The target is the molybdopterin synthase sulfur carrier subunit from a Chloroflexota bacterium.

Target sequence: MSVSIYIPSPFRTITGSKDYISAVGNTVEDILDSIEEQYPGFSHLVFDEQHKLPGHINIYLNNQEIHEIEGLQTKVRSGDQLAIIPALAGGTM

Starting minibinder: PRARVIRIVKRAVKDVEKEEGVKASDQIINMVLKRAFRVADEMTDEELYNSDRSHLLNLLEAFRKR

Here is the predicted structure of the unmutated complex.
Amino acid sequence: MSVSIYIPSPFRTITGSKDYISAVGNTVEDILDSIEEQYPGFSHLVFDEQHKLPGHINIYLNNQEIHEIEGLQTKVRSGDQLAIIPALAGGTM
Amino acid sequence: PRARVIRIVKRAVKDVEKEEGVKASDQIINMVLKRAFRVADEMTDEELYNSDRSHLLNLLEAFRKR
Repeated sequence: MSVSIYIPSPFRTITGSKDYISAVGNTVEDILDSIEEQYPGFSHLVFDEQHKLPGHINIYLNNQEIHEIEGLQTKVRSGDQLAIIPALAGGTM
Repeated sequence: PRARVIRIVKRAVKDVEKEEGVKASDQIINMVLKRAFRVADEMTDEELYNSDRSHLLNLLEAFRKR
């Protein structure tokens, strides 16, 4: 499944200034892992040491935050849009 | 009822709409509200307001078709 992903400004150093990228995968986790293969270092921004999403990152599939669905195991379809939204609260990450 | 959270989100939405010259959809506003309810107990009013503005700006950019 091919998905478009919005990359927030703090992460764009890793993605070469792109605000939208494309990746393939069957679940949200597959998509994020595919992004890491394209852009080494990406997983450090979005996963903690246990390969889980830290609480300061929100990921939306279309208009719905993935924790309301199946989290990282949420299935995606071609043409879906992911948005990675960093939290501002607490200042510097 | 969480009137504090609703009041702060409504202010953040109005301020961003004025600053950006756009109108946020009800769906985007609801996404901001849902998040705000999850985090509000850990934040001062100022922190929540700034957090809500930032979240809204990111959502508006992420879901902009162009």

All the structures and binding outcomes here come from computer prediction, and none has been measured.

## E61F

E61F: keep or toss, binding-wise? Either, as predicted binding is about the same. The parent, meaning the best design so far, stays as it is.

On the binder's third helix, E61 hydrogen-bonds to the target's Y6 and forms a salt bridge with R12, but also lies near the like-charged D19. Phenylalanine keeps the packing on Y6 and a backbone hydrogen bond to Y20, while shedding the side chain's attractions and repulsion alike. These may roughly cancel.

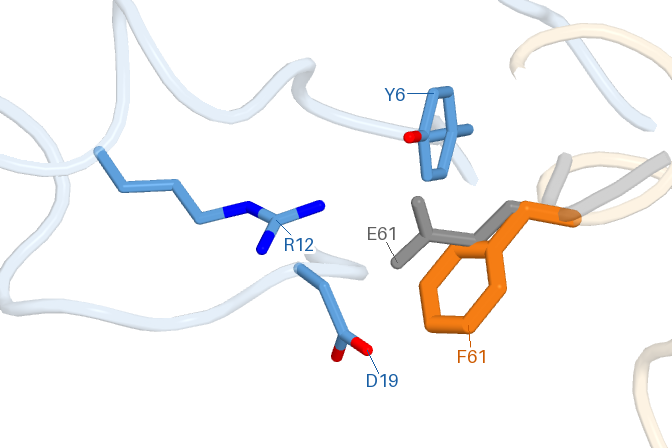
E61F beside the target's Y6, R12 and D19, with the old side chain in gray, the new one in orange and target residues in blue. Each close-up shows one of several predicted models, with close polar atoms joined by dashes; a bond that most other predictions lack is treated as absent in the text.

## R38E

Is R38E an upgrade over the parent for binding? No, it's a predicted sideways move, and R38 stays.

From the second helix, R38 pairs with the target's E65 and rests against H67. Glutamate puts a negative charge near the target's E65 and E68, but gains a hydrogen bond to H67. That bond may offset the repulsion, or the salt bridge may be worth little.

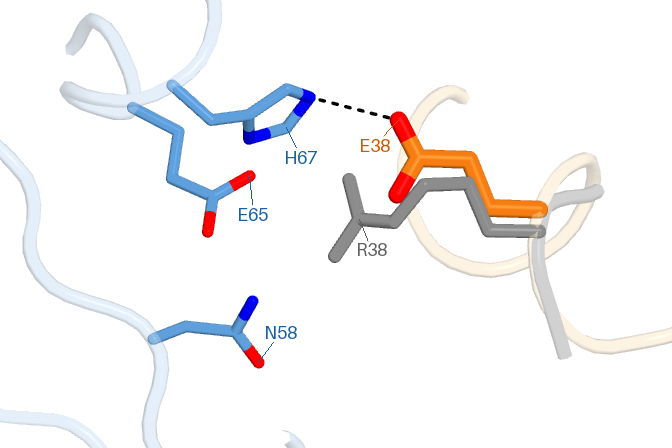
R38E with the target's N58, E65 and H67.

## F63K

Would the F63K mutant outcompete the parent for the target? No, it is predicted to lose by a wide margin and is dropped.

F63, on the third helix, packs against the target's N62 and the strand residue A83. With lysine, no reliable binding pose emerges, so there are no new contacts to compare. A flexible, charged chain is probably a poor substitute for a greasy ring here.

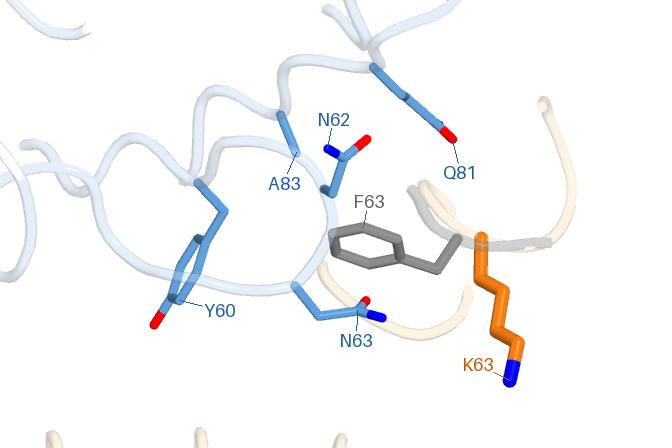
F63K laid onto the parent's pose, with the target's Y60, N62, N63, Q81 and A83.

## H55L

Is H55L likely to harm binding? No, it is predicted to help greatly, and this mutant becomes the parent.

H55, on the third helix, touches the target's N58, Y60 and I85 and hydrogen-bonds to Y60. Leucine gives up that bond and settles against I85 and A87, nonpolar partners that suit it. The binder's S51 and S54 gain hydrogen bonds to the backbone of the target's L88, and the binder's R66 gains one to the target's N63. Although some packing is lost elsewhere, leucine seems to seat the helix better against the loop carrying L88.

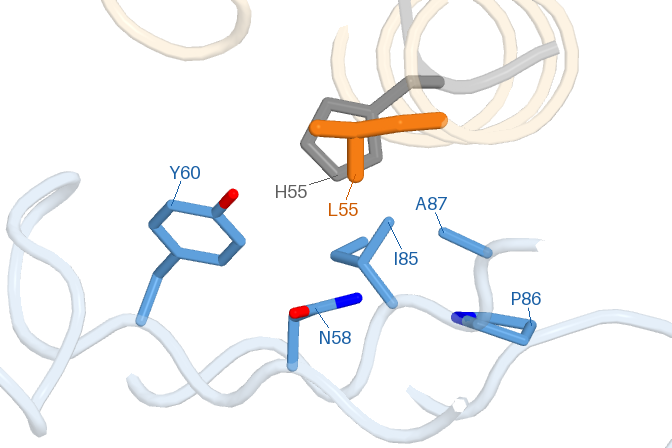
H55L with the target's N58, Y60, I85, P86 and A87.

## K65L

Will the target be bound less tightly after K65L? Yes, less tightly in the prediction, so the replacement is discarded.

Near the end of the third helix, K65 forms a salt bridge with the target's D19, despite the positive R12 nearby. Leucine only grazes Y6, R12 and D19, and the binder's R66 loses its hydrogen bond to the target's N63. Packing gained elsewhere apparently cannot make up for these losses.

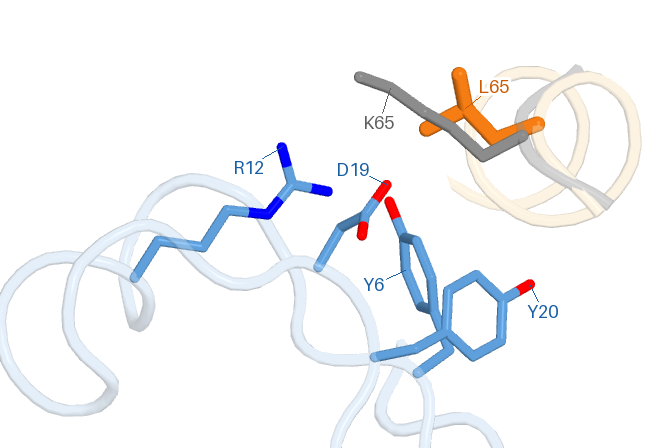
K65L with the target's Y6, R12, D19 and Y20.

## K65R

K65R: keep or toss? Keep; predicted binding improves, and the parent now carries H55L/K65R.

Arginine retains the salt bridge to the target's D19, along with the unfavorable closeness to R12, and adds packing against Y6, R12 and D19. Since the charge is unchanged, the gain plausibly comes from its broad, flat tip making better contact in this parent.

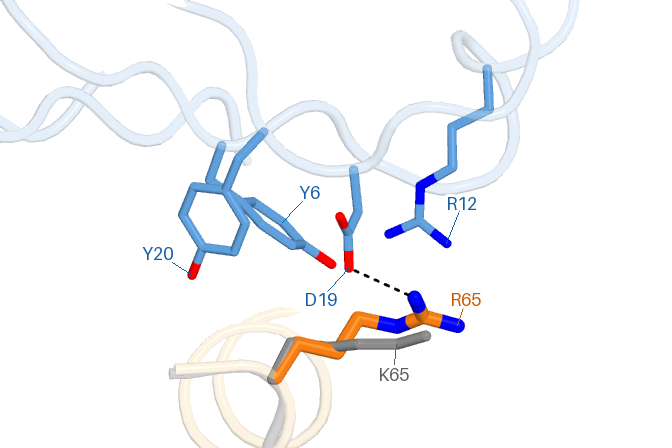
K65R with the target's Y6, R12, D19 and Y20.

## E47D

Is E47D an upgrade for binding? No, the two are predicted to be about level, so E47 remains.

Early in the third helix, E47 lies against G90 in the target's tail and hydrogen-bonds to the backbone of G91. The shorter aspartate keeps the G90 contact but loses the bond, which suggests that the bond contributes little.

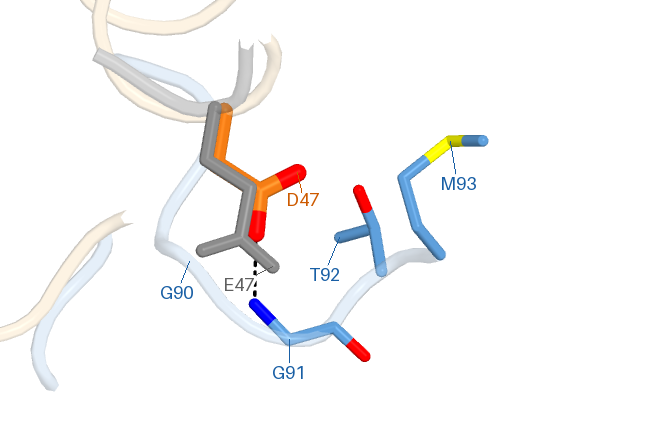
E47D with the target's G90, G91, T92 and M93.

## E61L

Would the E61L mutant outcompete the parent? No, it is expected to lose badly and is set aside.

In this parent, E61 only brushes the target's Y6, and leucine does the same. The binder's L59 even gains packing on the target's Y60. The contacts don't explain the drop, and since phenylalanine was tolerated earlier, a simple need for charge doesn't either.

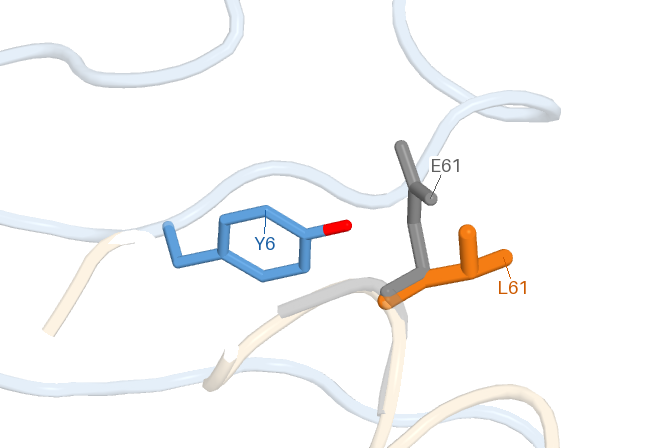
E61L with the target's Y6.

## R35K

Is R35K likely to be harmful to binding? Yes, the predicted harm is large, and the parent keeps its arginine.

R35 reaches from the second helix to hydrogen-bond with the target's N58. Lysine keeps that bond and adds a salt bridge to the target's E65, so the contacts offer no clear reason for the loss. An extra salt bridge is no guarantee of a better design.

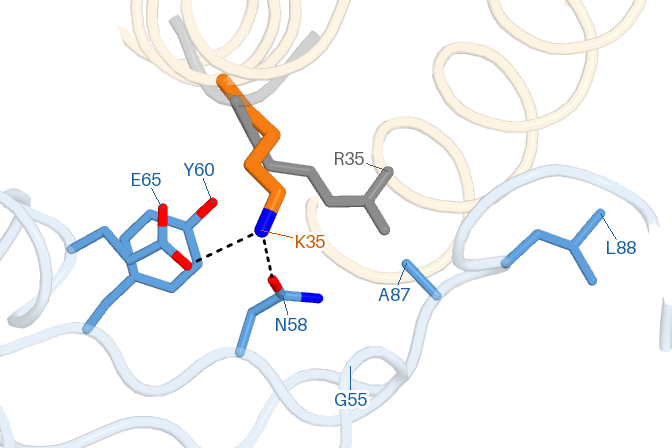
R35K with the target's G55, N58, Y60, E65, A87 and L88.

## L55I

Will the target be held less tightly after L55I? Yes, much less tightly according to the prediction, so L55 stays.

Isoleucine still packs on the target's I85 and A87, and also meets its N58. Other contacts shift, with some gains, but the binder's R35 loses its bond to that N58, M43 leaves the target's A89, and S51 lets go of the L88 backbone. Isoleucine branches closer to the main chain than leucine does, which may nudge the helix out of position.

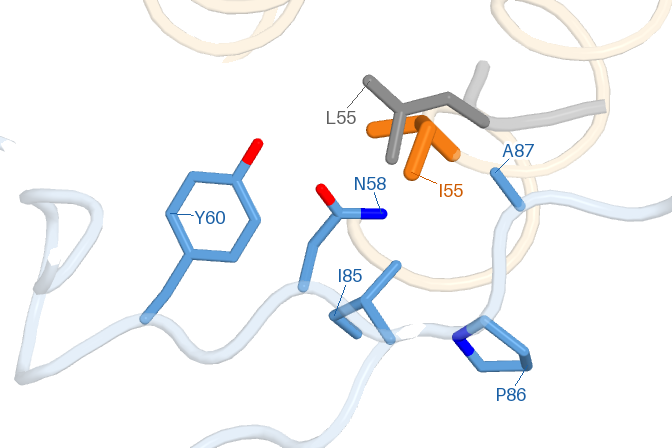
L55I with the target's N58, Y60, I85, P86 and A87.

## A62W

A62W: keep or toss, binding-wise? Toss; predicted binding worsens sharply.

A62, on the third helix, packs against Y6 on a target strand. With tryptophan, the mutant has no dependable docked arrangement. The double ring may be too bulky or the wrong shape, though without a trustworthy pose that is a guess.

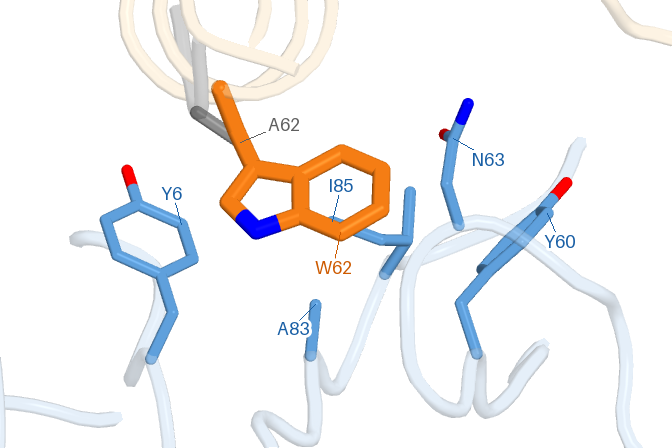
A62W with the target's Y6, Y60, N63, A83 and I85.

## A62Y

Is A62Y an upgrade over the parent? Yes, it's a predicted upgrade for binding, and H55L/K65R/A62Y becomes the parent.

Where alanine reaches only the target's Y6, tyrosine spreads across Y6, Y20, A83 and I85. These strand residues offer an aromatic and aliphatic surface well suited to a flat ring. There appears to be room for tyrosine where tryptophan could not settle.

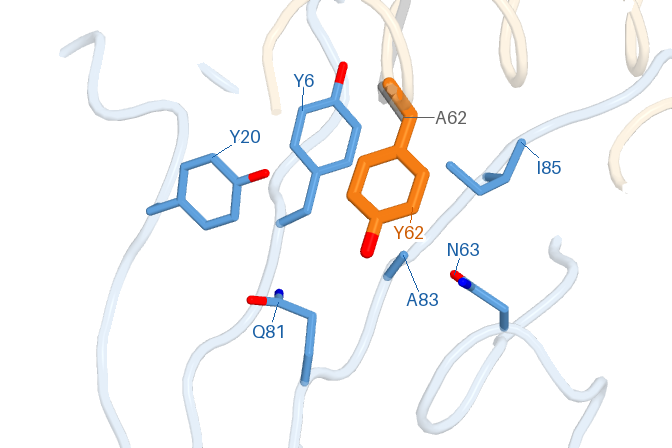
A62Y with the target's Y6, Y20, N63, Q81, A83 and I85.

## R65D

Would the R65D mutant outcompete the parent? Plausibly not; they look evenly matched in the prediction, and R65 is retained.

R65 now packs on the target's Y6 and D19 without its earlier salt bridge. Aspartate makes no lasting contact, while the binder's E61 gains a hydrogen bond to the target's S9. Position 65 mattered before, so perhaps Y62 has made the interface less dependent on it.

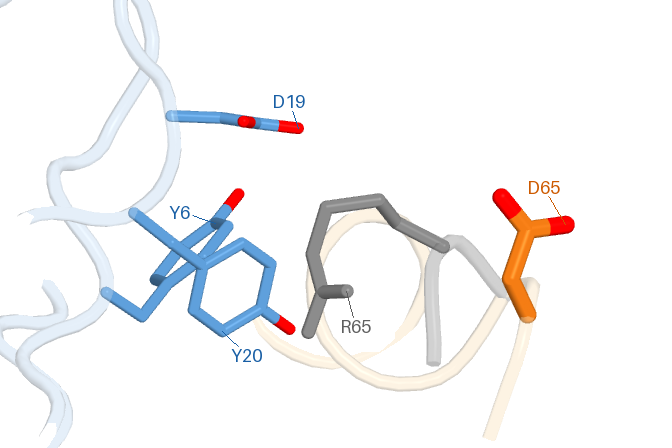
R65D with the target's Y6, D19 and Y20.

## E61V

Is E61V likely to harm binding? No, it is predicted to be neutral, and the parent is unchanged.

Here E61 forms a salt bridge with R12 on a target helix. Valine gives this up and makes only glancing contact with Y6. As with E61F, the bridge seems dispensable, leaving the leucine result unexplained.

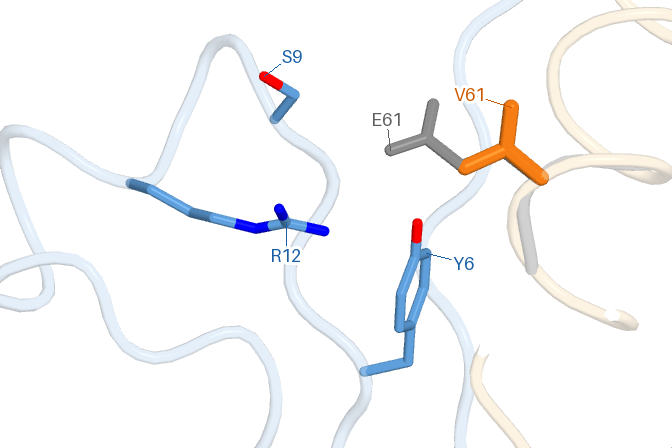
E61V with the target's Y6, S9 and R12.

## L55Y

Will the target be bound less tightly after L55Y? Yes, predicted binding is far weaker, and leucine stays.

Tyrosine keeps the contacts with the target's I85 and A87, adds its N58 and Y60, and hydrogen-bonds to Y60 as histidine did. But the binder's M31, R35 and M43 lose their contacts with the target's N63, N58 and A89, respectively. Histidine, isoleucine and tyrosine all touch the target's N58 and all trail leucine, hinting that crowding this side spoils the wider fit.

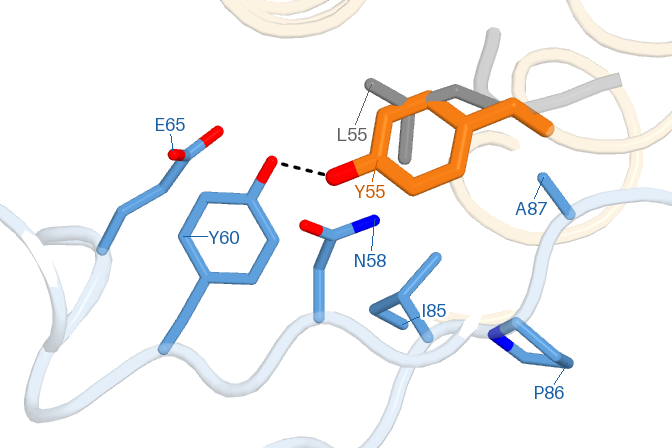
L55Y with the target's N58, Y60, E65, I85, P86 and A87.

## Y62F

Y62F: keep or toss? Toss; binding is predicted to worsen.

Without the hydroxyl, the ring still packs on the target's Y6, A83 and I85, but trades Y20 for Q81. No hydrogen bond from Y62 is evident, so tyrosine's advantage may lie in its reach toward Y20.

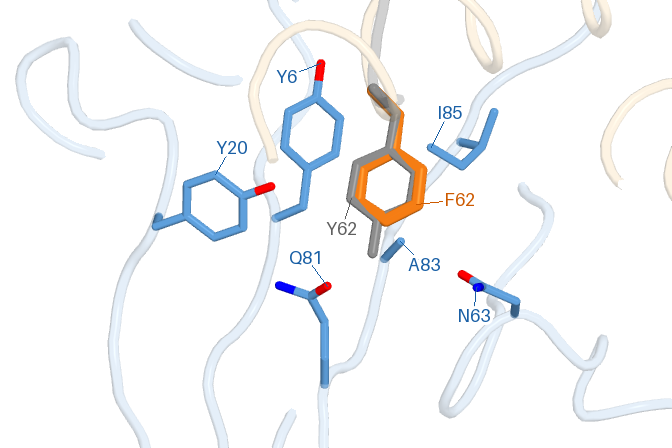
Y62F with the target's Y6, Y20, N63, Q81, A83 and I85.

## N58D

Is N58D in the binder an upgrade? No, it's a steep predicted downgrade and is not carried forward.

This third-helix asparagine packs on the target's P86 and hydrogen-bonds to its backbone. Proline offers only a carbonyl for such a bond, and aspartate has no amide hydrogen to donate, which probably explains why it merely skims I85 and P86. The binder's R35, M43 and E47 lose contacts too.

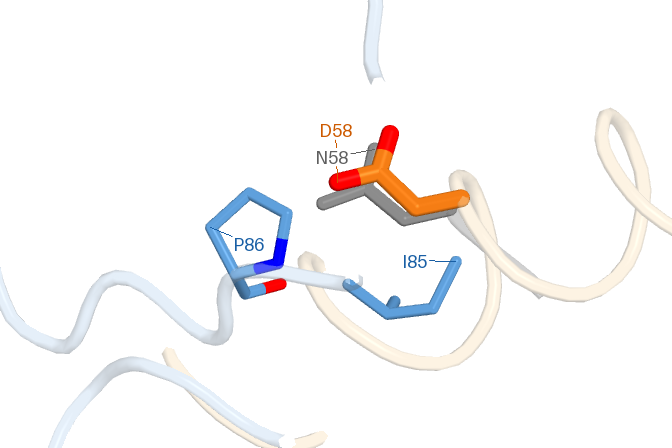
The binder's N58D with the target's I85 and P86.

## S54D

Would the S54D mutant outcompete the parent? Probably not; predicted binding is about equal, so S54 stays.

On the third helix, S54 packs against the target's L88 and hydrogen-bonds to its backbone. Aspartate does both and also touches A87. That may balance the loss of the binder's R35 bond to the target's N58 and of the binder's N58 packing on P86.

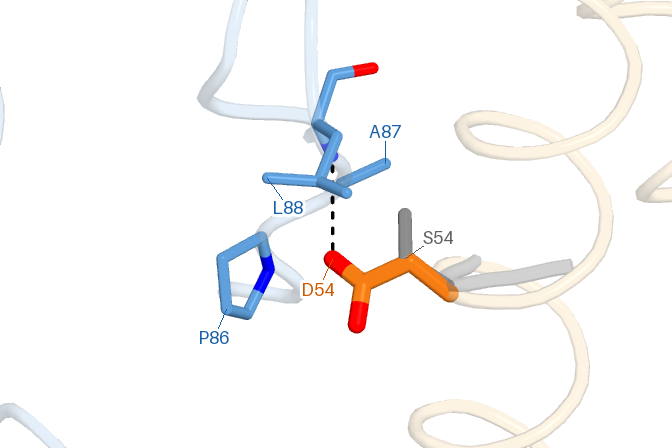
S54D with the target's P86, A87 and L88.

## What this target wants

The best design carries H55L/A62Y/K65R. It is predicted to bind far better than the start, with a confidently modelled interface.

Final sequence: PRARVIRIVKRAVKDVEKEEGVKASDQIINMVLKRAFRVADEMTDEELYNSDRSLLLNLLEYFRRR

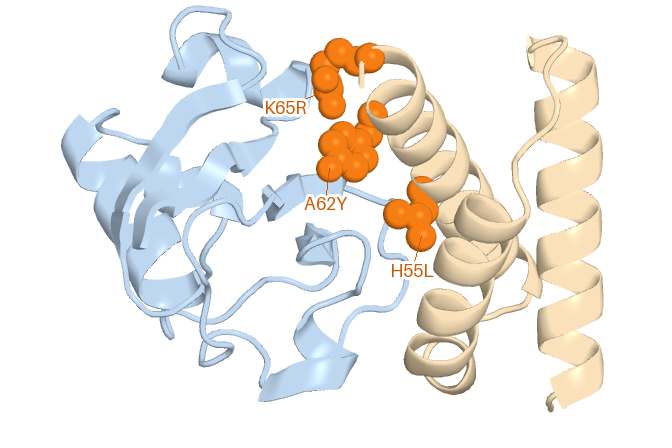
The final complex, with the target in pale blue, the binder in pale orange and side chains that differ from the start as orange spheres.

The predictions favor a third helix fitted closely to the target's strands and tail. On the binder, that means leucine at 55 against the target's I85 and A87, tyrosine at 62 across Y6, Y20, A83 and I85, and asparagine at 58 bonding to the P86 backbone. The binder's S51 and S54 hold the backbone of the target's L88, with aspartate also acceptable at 54. Arginine is favored at binder position 35, as is phenylalanine over lysine at 63. Arginine at 65 helps before Y62 arrives but seems less important afterward.

Charge is more negotiable at binder positions 38 and 61, and 47 tolerates a shorter acid. The predictions disfavor histidine, isoleucine or tyrosine at 55, tryptophan or phenylalanine in place of Y62, aspartate at 58, lysine at 35, and leucine at 61 or 65. Above all, they reward exact shape, since even near-identical side chains can fare very differently.